# Side-chain requirements for a minibinder against a LysR family regulator

The site on this LysR family transcriptional regulator from Leuconostoc mesenteroides mixes aliphatic and aromatic side chains with charged ones, mostly on helices. A binder has to cover the nonpolar surface while accommodating the lysines and glutamates beside it.

Target sequence: MEIKQLEYFVTAHNCGSLSKAAAKLFTTQPNVSRVIKLFEQELGSPLFERTSKGLKLTAYGKSIYSYAKKF

The starting design was a 90-residue minibinder that met the target with two helices: SSPNEGETPEEREERKRELEERVDKISTKSSYAKQQLRNLYRQLAEARARGGGEENERRIRELERQIEELERIINAPFLEMFIEILAFLN

Backbone model:
């Protein structure tokens, strides 16, 4: 578990898009997706859910985000 | 967060305040290093886009070394603090 995983999670939520987060983080969308999925796997719970309107935090994701956004 | 049998709402609020203070301190201490790390990743992406040449390849290796070193310095205090956050939430 690394600070990079937290930063990618926060940035993805703040941008509302993995593509926009990737641009801001100077990396690729596949890398952002992979890092976030690894983070979810290490936590044992999804942080995002896909909706018809895009990327949305799960309840667990909201709890994590409330502290993570300070980084 | 894990159940704390017998913990009053007042005691939980104090634990939350203490956690928030530690989070703020680590975030502040880490802010310049995080900015530097983000800038290094930007430079690495730019160097990789330029392509070959011995000097550019040497720059890429130097950027990778700096990133690895800075990530090592940042991750220990972050992991310690994040474990505390998870304990409070779970």
């Amino acid at each position: 578990m690394e600070i990079k995983q937290l930063e990618y999670f926060v940035t993805a939520h703040n941008c509302g898009s993995l593509s926009k987060a990737a641009a801001k983080l100077f990396t690729t969308q596949p890398n952002v997706s992979r890092v976030i999925k690894l983070f979810e796997q290490e936590l044992g719970s999804p942080l995002f859910e896909r909706t018809s309107k895009g990327l949305k935090l799960t309840a667990y994701g909201k709890s994590i985000y409330s502290y993570a956004k300070k980084f | 967060s894990s159940p704390n049998e017998g913990e009053t709402p007042e005691e939980r609020e104090e634990r939350k305040r203490e956690l928030e203070e530690r989070v703020d301190k680590i975030s502040t201490k880490s802010s310049y290093a995080k900015q530097q790390l983000r800038n290094l990743y930007r430079q690495l992406a730019e160097a990789r886009a330029r392509g070959g040449g011995e000097e550019n390849e040497r720059r890429i290796r130097e950027l990778e070394r700096q990133i690895e070193e800075l990530e090592r310095i940042i991750n220990a205090p972050f992991l310690e603090m994040f474990i505390e956050i998870l304990a409070f939430l779970n």

All structures and changes in binding were computed by a model assessing predicted interfaces, and none was measured. Each mutant was made from and compared with the best design so far, called the reference, which was initially the starting design.

## L19->Q

L19, in the binder's first helix, packed against target Y67. Replacing it with glutamine was predicted to weaken binding, and the mutation was dropped. The mutant could not be placed reliably on the target. A polar amide was probably a poorer partner for the aromatic ring than leucine's branched hydrocarbon.

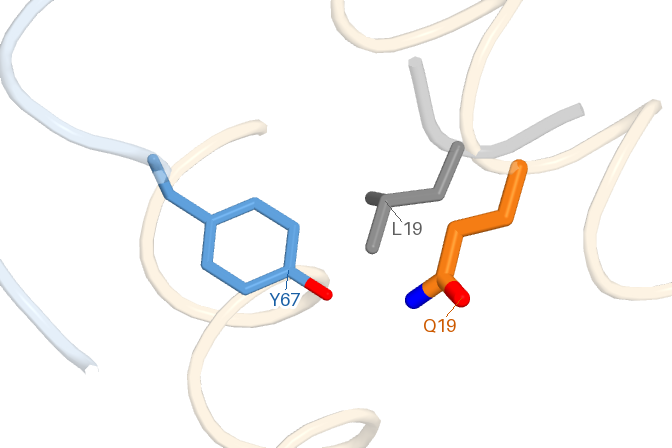
L19->Q beside target Y67, with the old side chain in gray, the new one in orange and the target residue in blue. Only one of the repeated predictions is pictured each time, with dashes for its possible hydrogen bonds; some don't hold up in repeat predictions, and the text doesn't count them.

## R42->H

Farther along the first helix, binder R42 lay against target F26. Histidine here was expected to reduce affinity, so arginine stayed. No dependable complex emerged. Histidine is shorter and usually uncharged, and may have lacked the reach to cover the ring.

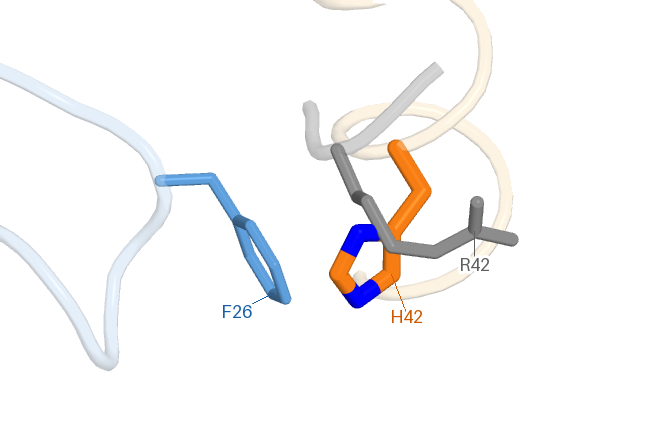
R42->H near target F26, with the mutant overlaid on the reference pose.

## E20->Q

Binder E20, also in the first helix, only grazed target Y67 and K70. The model predicted weaker binding with glutamine, and the reference stood. The mutant's binding mode was uncertain, and such marginal contacts hardly explained the loss. Glutamine preserves shape but removes charge, so attraction to target K70 may have mattered.

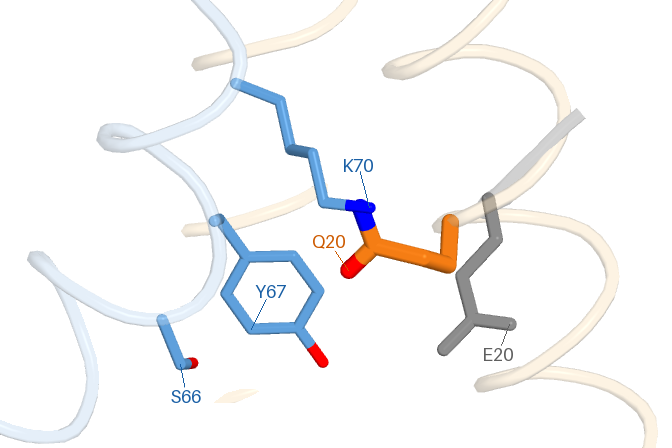
E20->Q with target S66, Y67 and K70.

## L19->G

This mutation removed the binder side chain that rested on target Y67. It was expected to reduce affinity and was not kept. The model found no convincing pose. Glycine offers no side chain for packing and tends to destabilize helices, and either could have contributed.

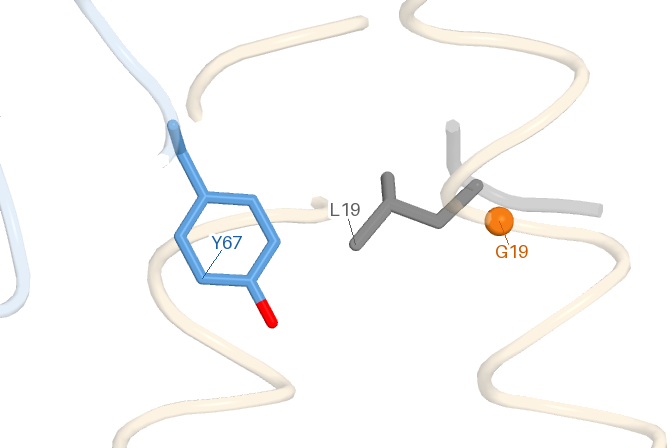
L19->G next to target Y67.

## I85->D

I85 packed on target Y67 from the binder's second helix. Weaker binding was predicted for aspartate, leaving the reference unchanged. The mutant had no well-defined position on the target. Burying a charged group against a ring means stripping away its water with little compensation, a likely source of the loss.

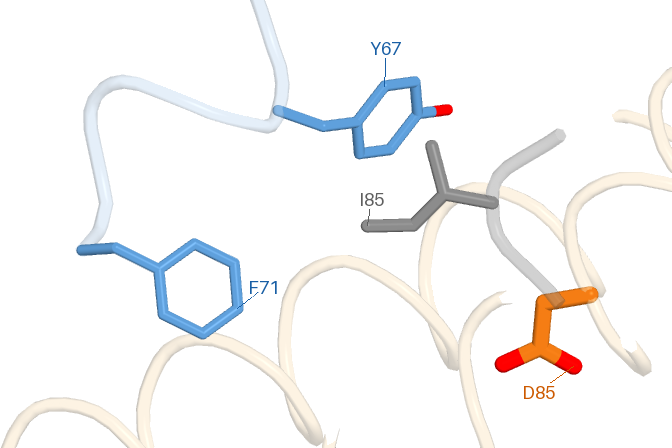
I85->D overlaid on the reference pose, with target Y67 and F71.

## F82->Y

Binder F82, in the second helix, sat among target M1, L6, F39, L43 and I64. Adding a hydroxyl to its ring was predicted to weaken binding, and phenylalanine was retained. The resulting complex was too uncertain to interpret. This nonpolar pocket probably offered the hydroxyl neither room nor a hydrogen-bond partner.

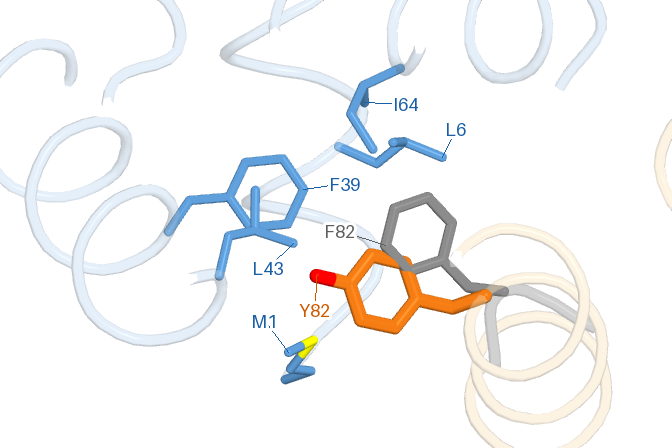
F82->Y among target M1, L6, F39, L43 and I64.

## I85->N

Here the binder isoleucine on target Y67 became asparagine, a neutral analogue of aspartate. Affinity was expected to fall, so this mutant was set aside. It too lacked a trustworthy pose. Negative charge alone therefore seemed not to explain the aspartate result, since both mutations traded hydrocarbon surface for a polar group.

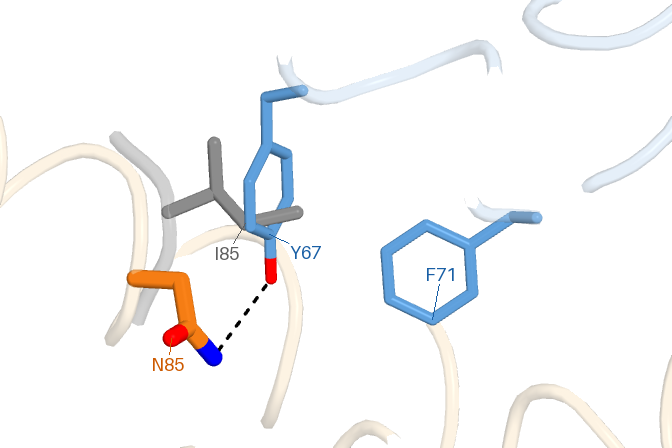
I85->N alongside target Y67 and F71.

## L19->Y

Tyrosine put an aromatic ring where binder L19 had met target Y67. The mutation was predicted to weaken binding and was discarded. No reliable arrangement of the chains was obtained. Although aromatic rings can stack, this result, with those for glutamine and glycine, suggested that the position depended on leucine's particular size and nonpolar shape.

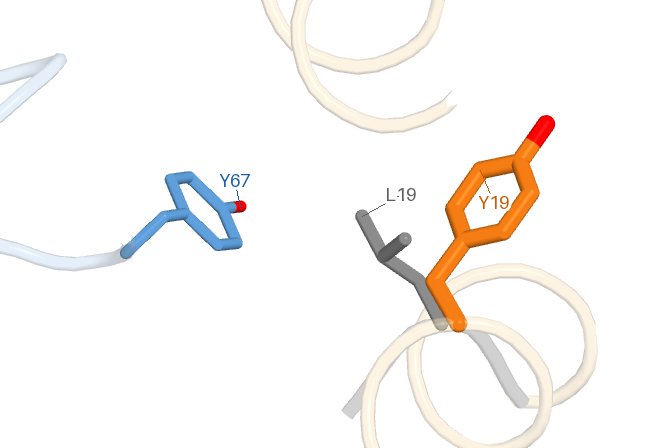
L19->Y beside target Y67.

## R38->W

R38, in the binder's first helix, formed a salt bridge with target E7. Tryptophan was expected to reduce affinity, and the reference was kept. The model could not settle on a pose. A rigid, uncharged indole may have been a poor substitute for a flexible cation at this spot.

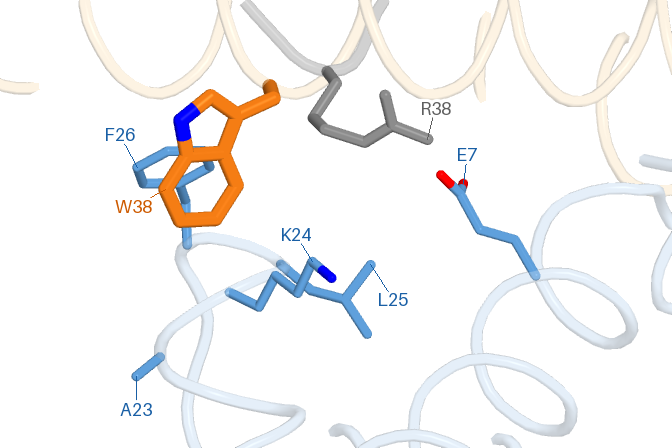
R38->W overlaid on the reference pose, with target E7, A23, K24, L25 and F26.

## R38->K

Lysine preserved the positive charge of the binder arginine that paired with target E7. Predicted binding was essentially unchanged, and arginine remained in the reference. K38 made no salt bridge with target E7 and merely brushed target F26. The bridge thus appeared dispensable, and the tryptophan result more likely reflected bulk or lost charge.

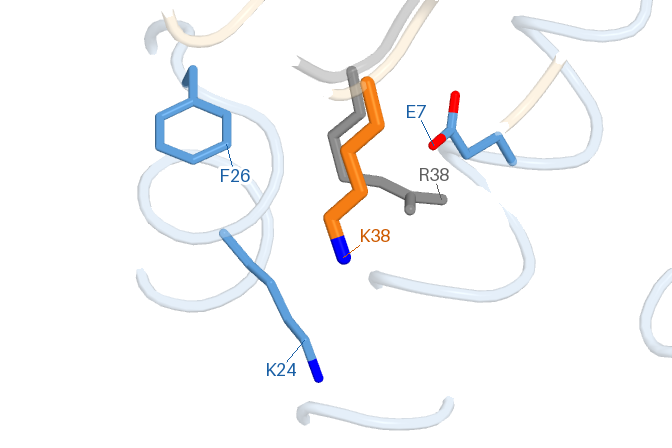
R38->K with target E7, K24 and F26.

## L19->P

Proline replaced binder L19, a helical residue in contact with target Y67. A reduction in affinity was expected, and leucine was again retained. The mutant's placement was unreliable. Besides giving up leucine's packing, proline lacks a backbone amide hydrogen and may have distorted the helix.

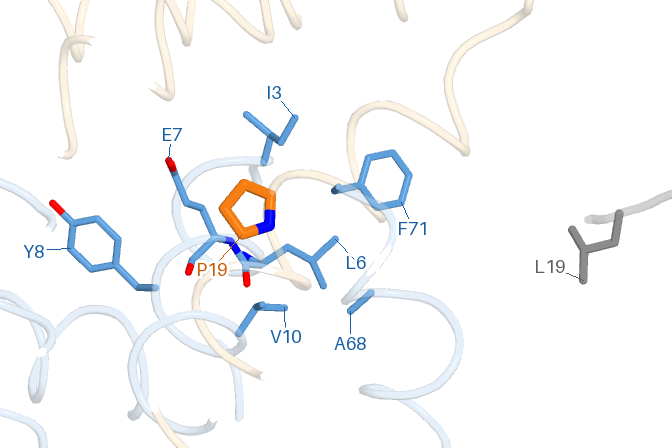
L19->P overlaid on the reference pose, with target I3, L6, E7, Y8, V10, A68 and F71.

## F88->L

Binder F88, near the end of the second helix, made only glancing contact with target Y67. Leucine was predicted to weaken binding and was not adopted. No credible complex resulted. The interface contacts did not account for this, although the ring may have supported the binder's own packing.

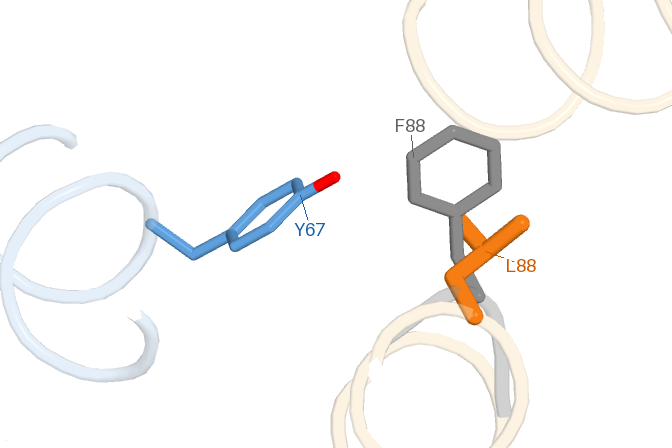
F88->L near target Y67.

## S27->A

S27, in the binder's first helix, formed a hydrogen bond to the backbone of target K70. Alanine was expected to enhance affinity, and this mutant became the reference. The hydrogen bond was gone, and A27 packed on target F71. A methyl group that is easy to bury and favors helices probably outweighed a hydrogen bond that had to compete with water.

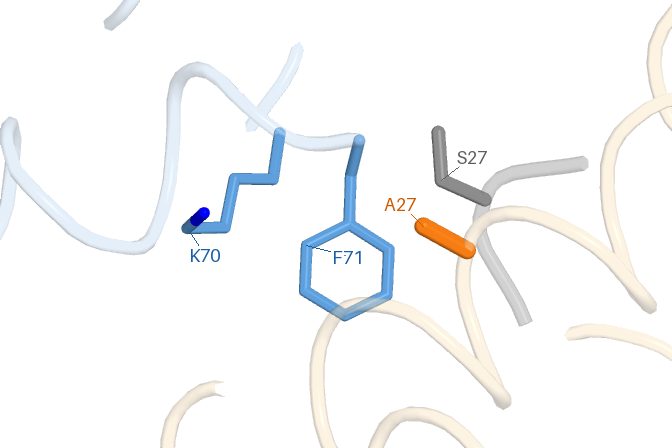
S27->A with target K70 and F71.

## F78->L

In the reference carrying A27, binder F78 of the second helix packed on target M1, E2, I3 and L6. Stronger binding was predicted with leucine, which was carried forward. L78 kept those partners and added target F71, while binder L89 lost its contact with target I64. The smaller, more flexible side chain may have let the surfaces settle together more closely while remaining nonpolar.

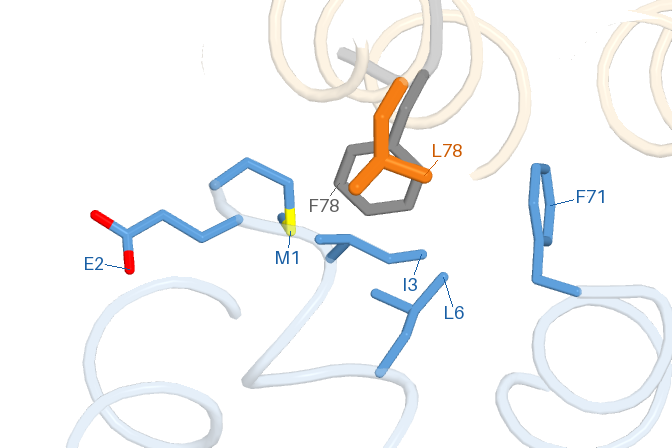
F78->L among target M1, E2, I3, L6 and F71.

## I85->R

In the reference with A27 and L78, binder I85 still lay on target Y67. Changing it to arginine was predicted to weaken binding sharply, and isoleucine stayed. The mutant gave no dependable pose. Arginine can pair with aromatic rings, but like aspartate and asparagine it probably disrupted a nonpolar contact. Its length and repulsion from target K70 may have added to the penalty.

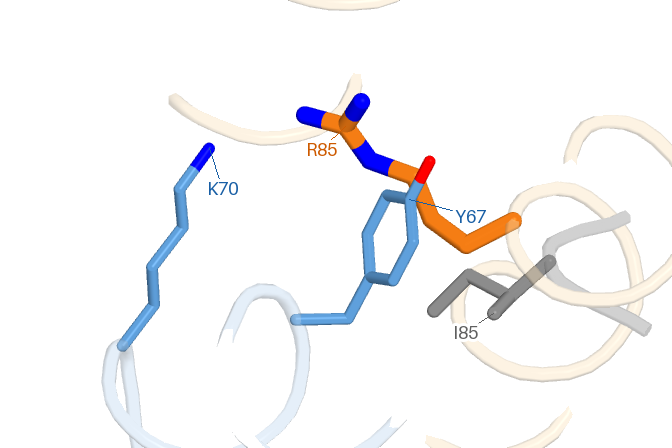
I85->R beside target Y67 and K70.

## K34->R

Binder K34, in the first helix, touched only target F71 in the reference at this stage. Arginine was expected to enhance affinity and joined A27 and L78 in the reference. R34 packed on target I3 and F71 and hydrogen-bonded to the F71 backbone, restoring contacts that lysine had made in the starting design. Binder F82 also regained contact with target L43. The broad guanidinium group probably combined packing and hydrogen bonding more readily than lysine's amine.

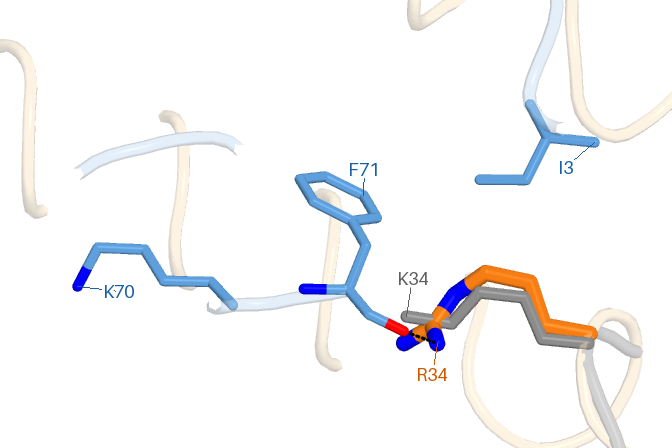
K34->R with target I3, K70 and F71.

## E13->A

E13, in the binder's first helix, had no persistent contact with the target. Alanine was predicted to strengthen binding, and the mutation was kept. A13 had no steady target partner either, so contacts did not explain the gain. An indirect effect on helix stability or overall charge was possible.

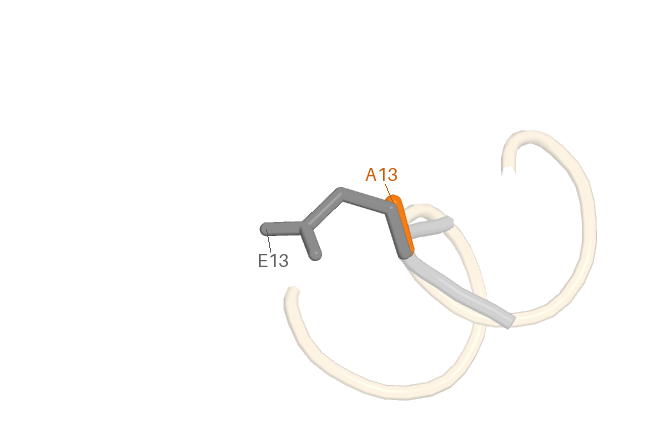
E13->A, with no target residue near enough to be drawn.

## The final design

The best design overall combined E13->A, S27->A, K34->R and F78->L: SSPNEGETPEERAERKRELEERVDKIATKSSYARQQLRNLYRQLAEARARGGGEENERRIRELERQIEELERIINAPLLEMFIEILAFLN

It was predicted to bind far more strongly than the starting design, and its interface was modelled with confidence. Binder V23, I26, A27, R34, L78 and M81 gathered around target F71. Binder D24 kept a salt bridge with target K70, and R38 kept one with target E7.

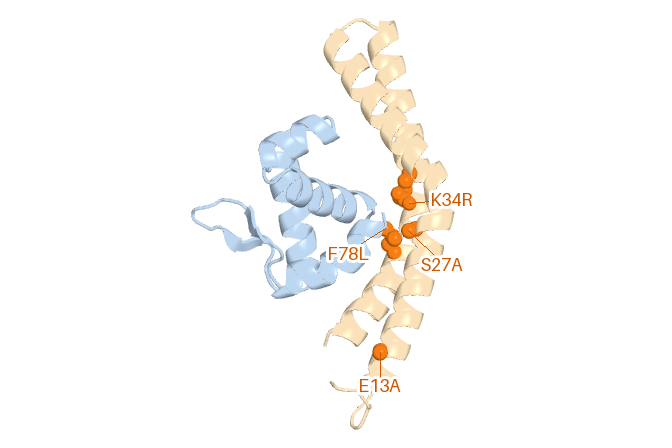
The final complex, with the target in pale blue, the binder in pale orange and the side chains that differ from the start as orange spheres.

## What the predictions favored

The predictions favored a nonpolar interface with closely matched side chains. Binder L19 and I85 covered target Y67, and F82 occupied the pocket of target M1, L6, F39 and L43. Around target I3 and F71, the preferred binder residues were a small alanine at 27, leucine over phenylalanine at 78, and arginine at 34 to both pack and hydrogen-bond.

Elsewhere on the binder, the model favored a flexible cation at 38, with or without the salt bridge, and arginine over histidine at 42 against target F26. It also preferred E20, F88 and A13 to the alternatives tried, for reasons their contacts left unclear.

The mutations to avoid, by these predictions, were polar or charged residues at binder position 85, especially arginine, along with tyrosine at 82, tryptophan at 38, and glutamine, glycine, tyrosine or proline in place of L19.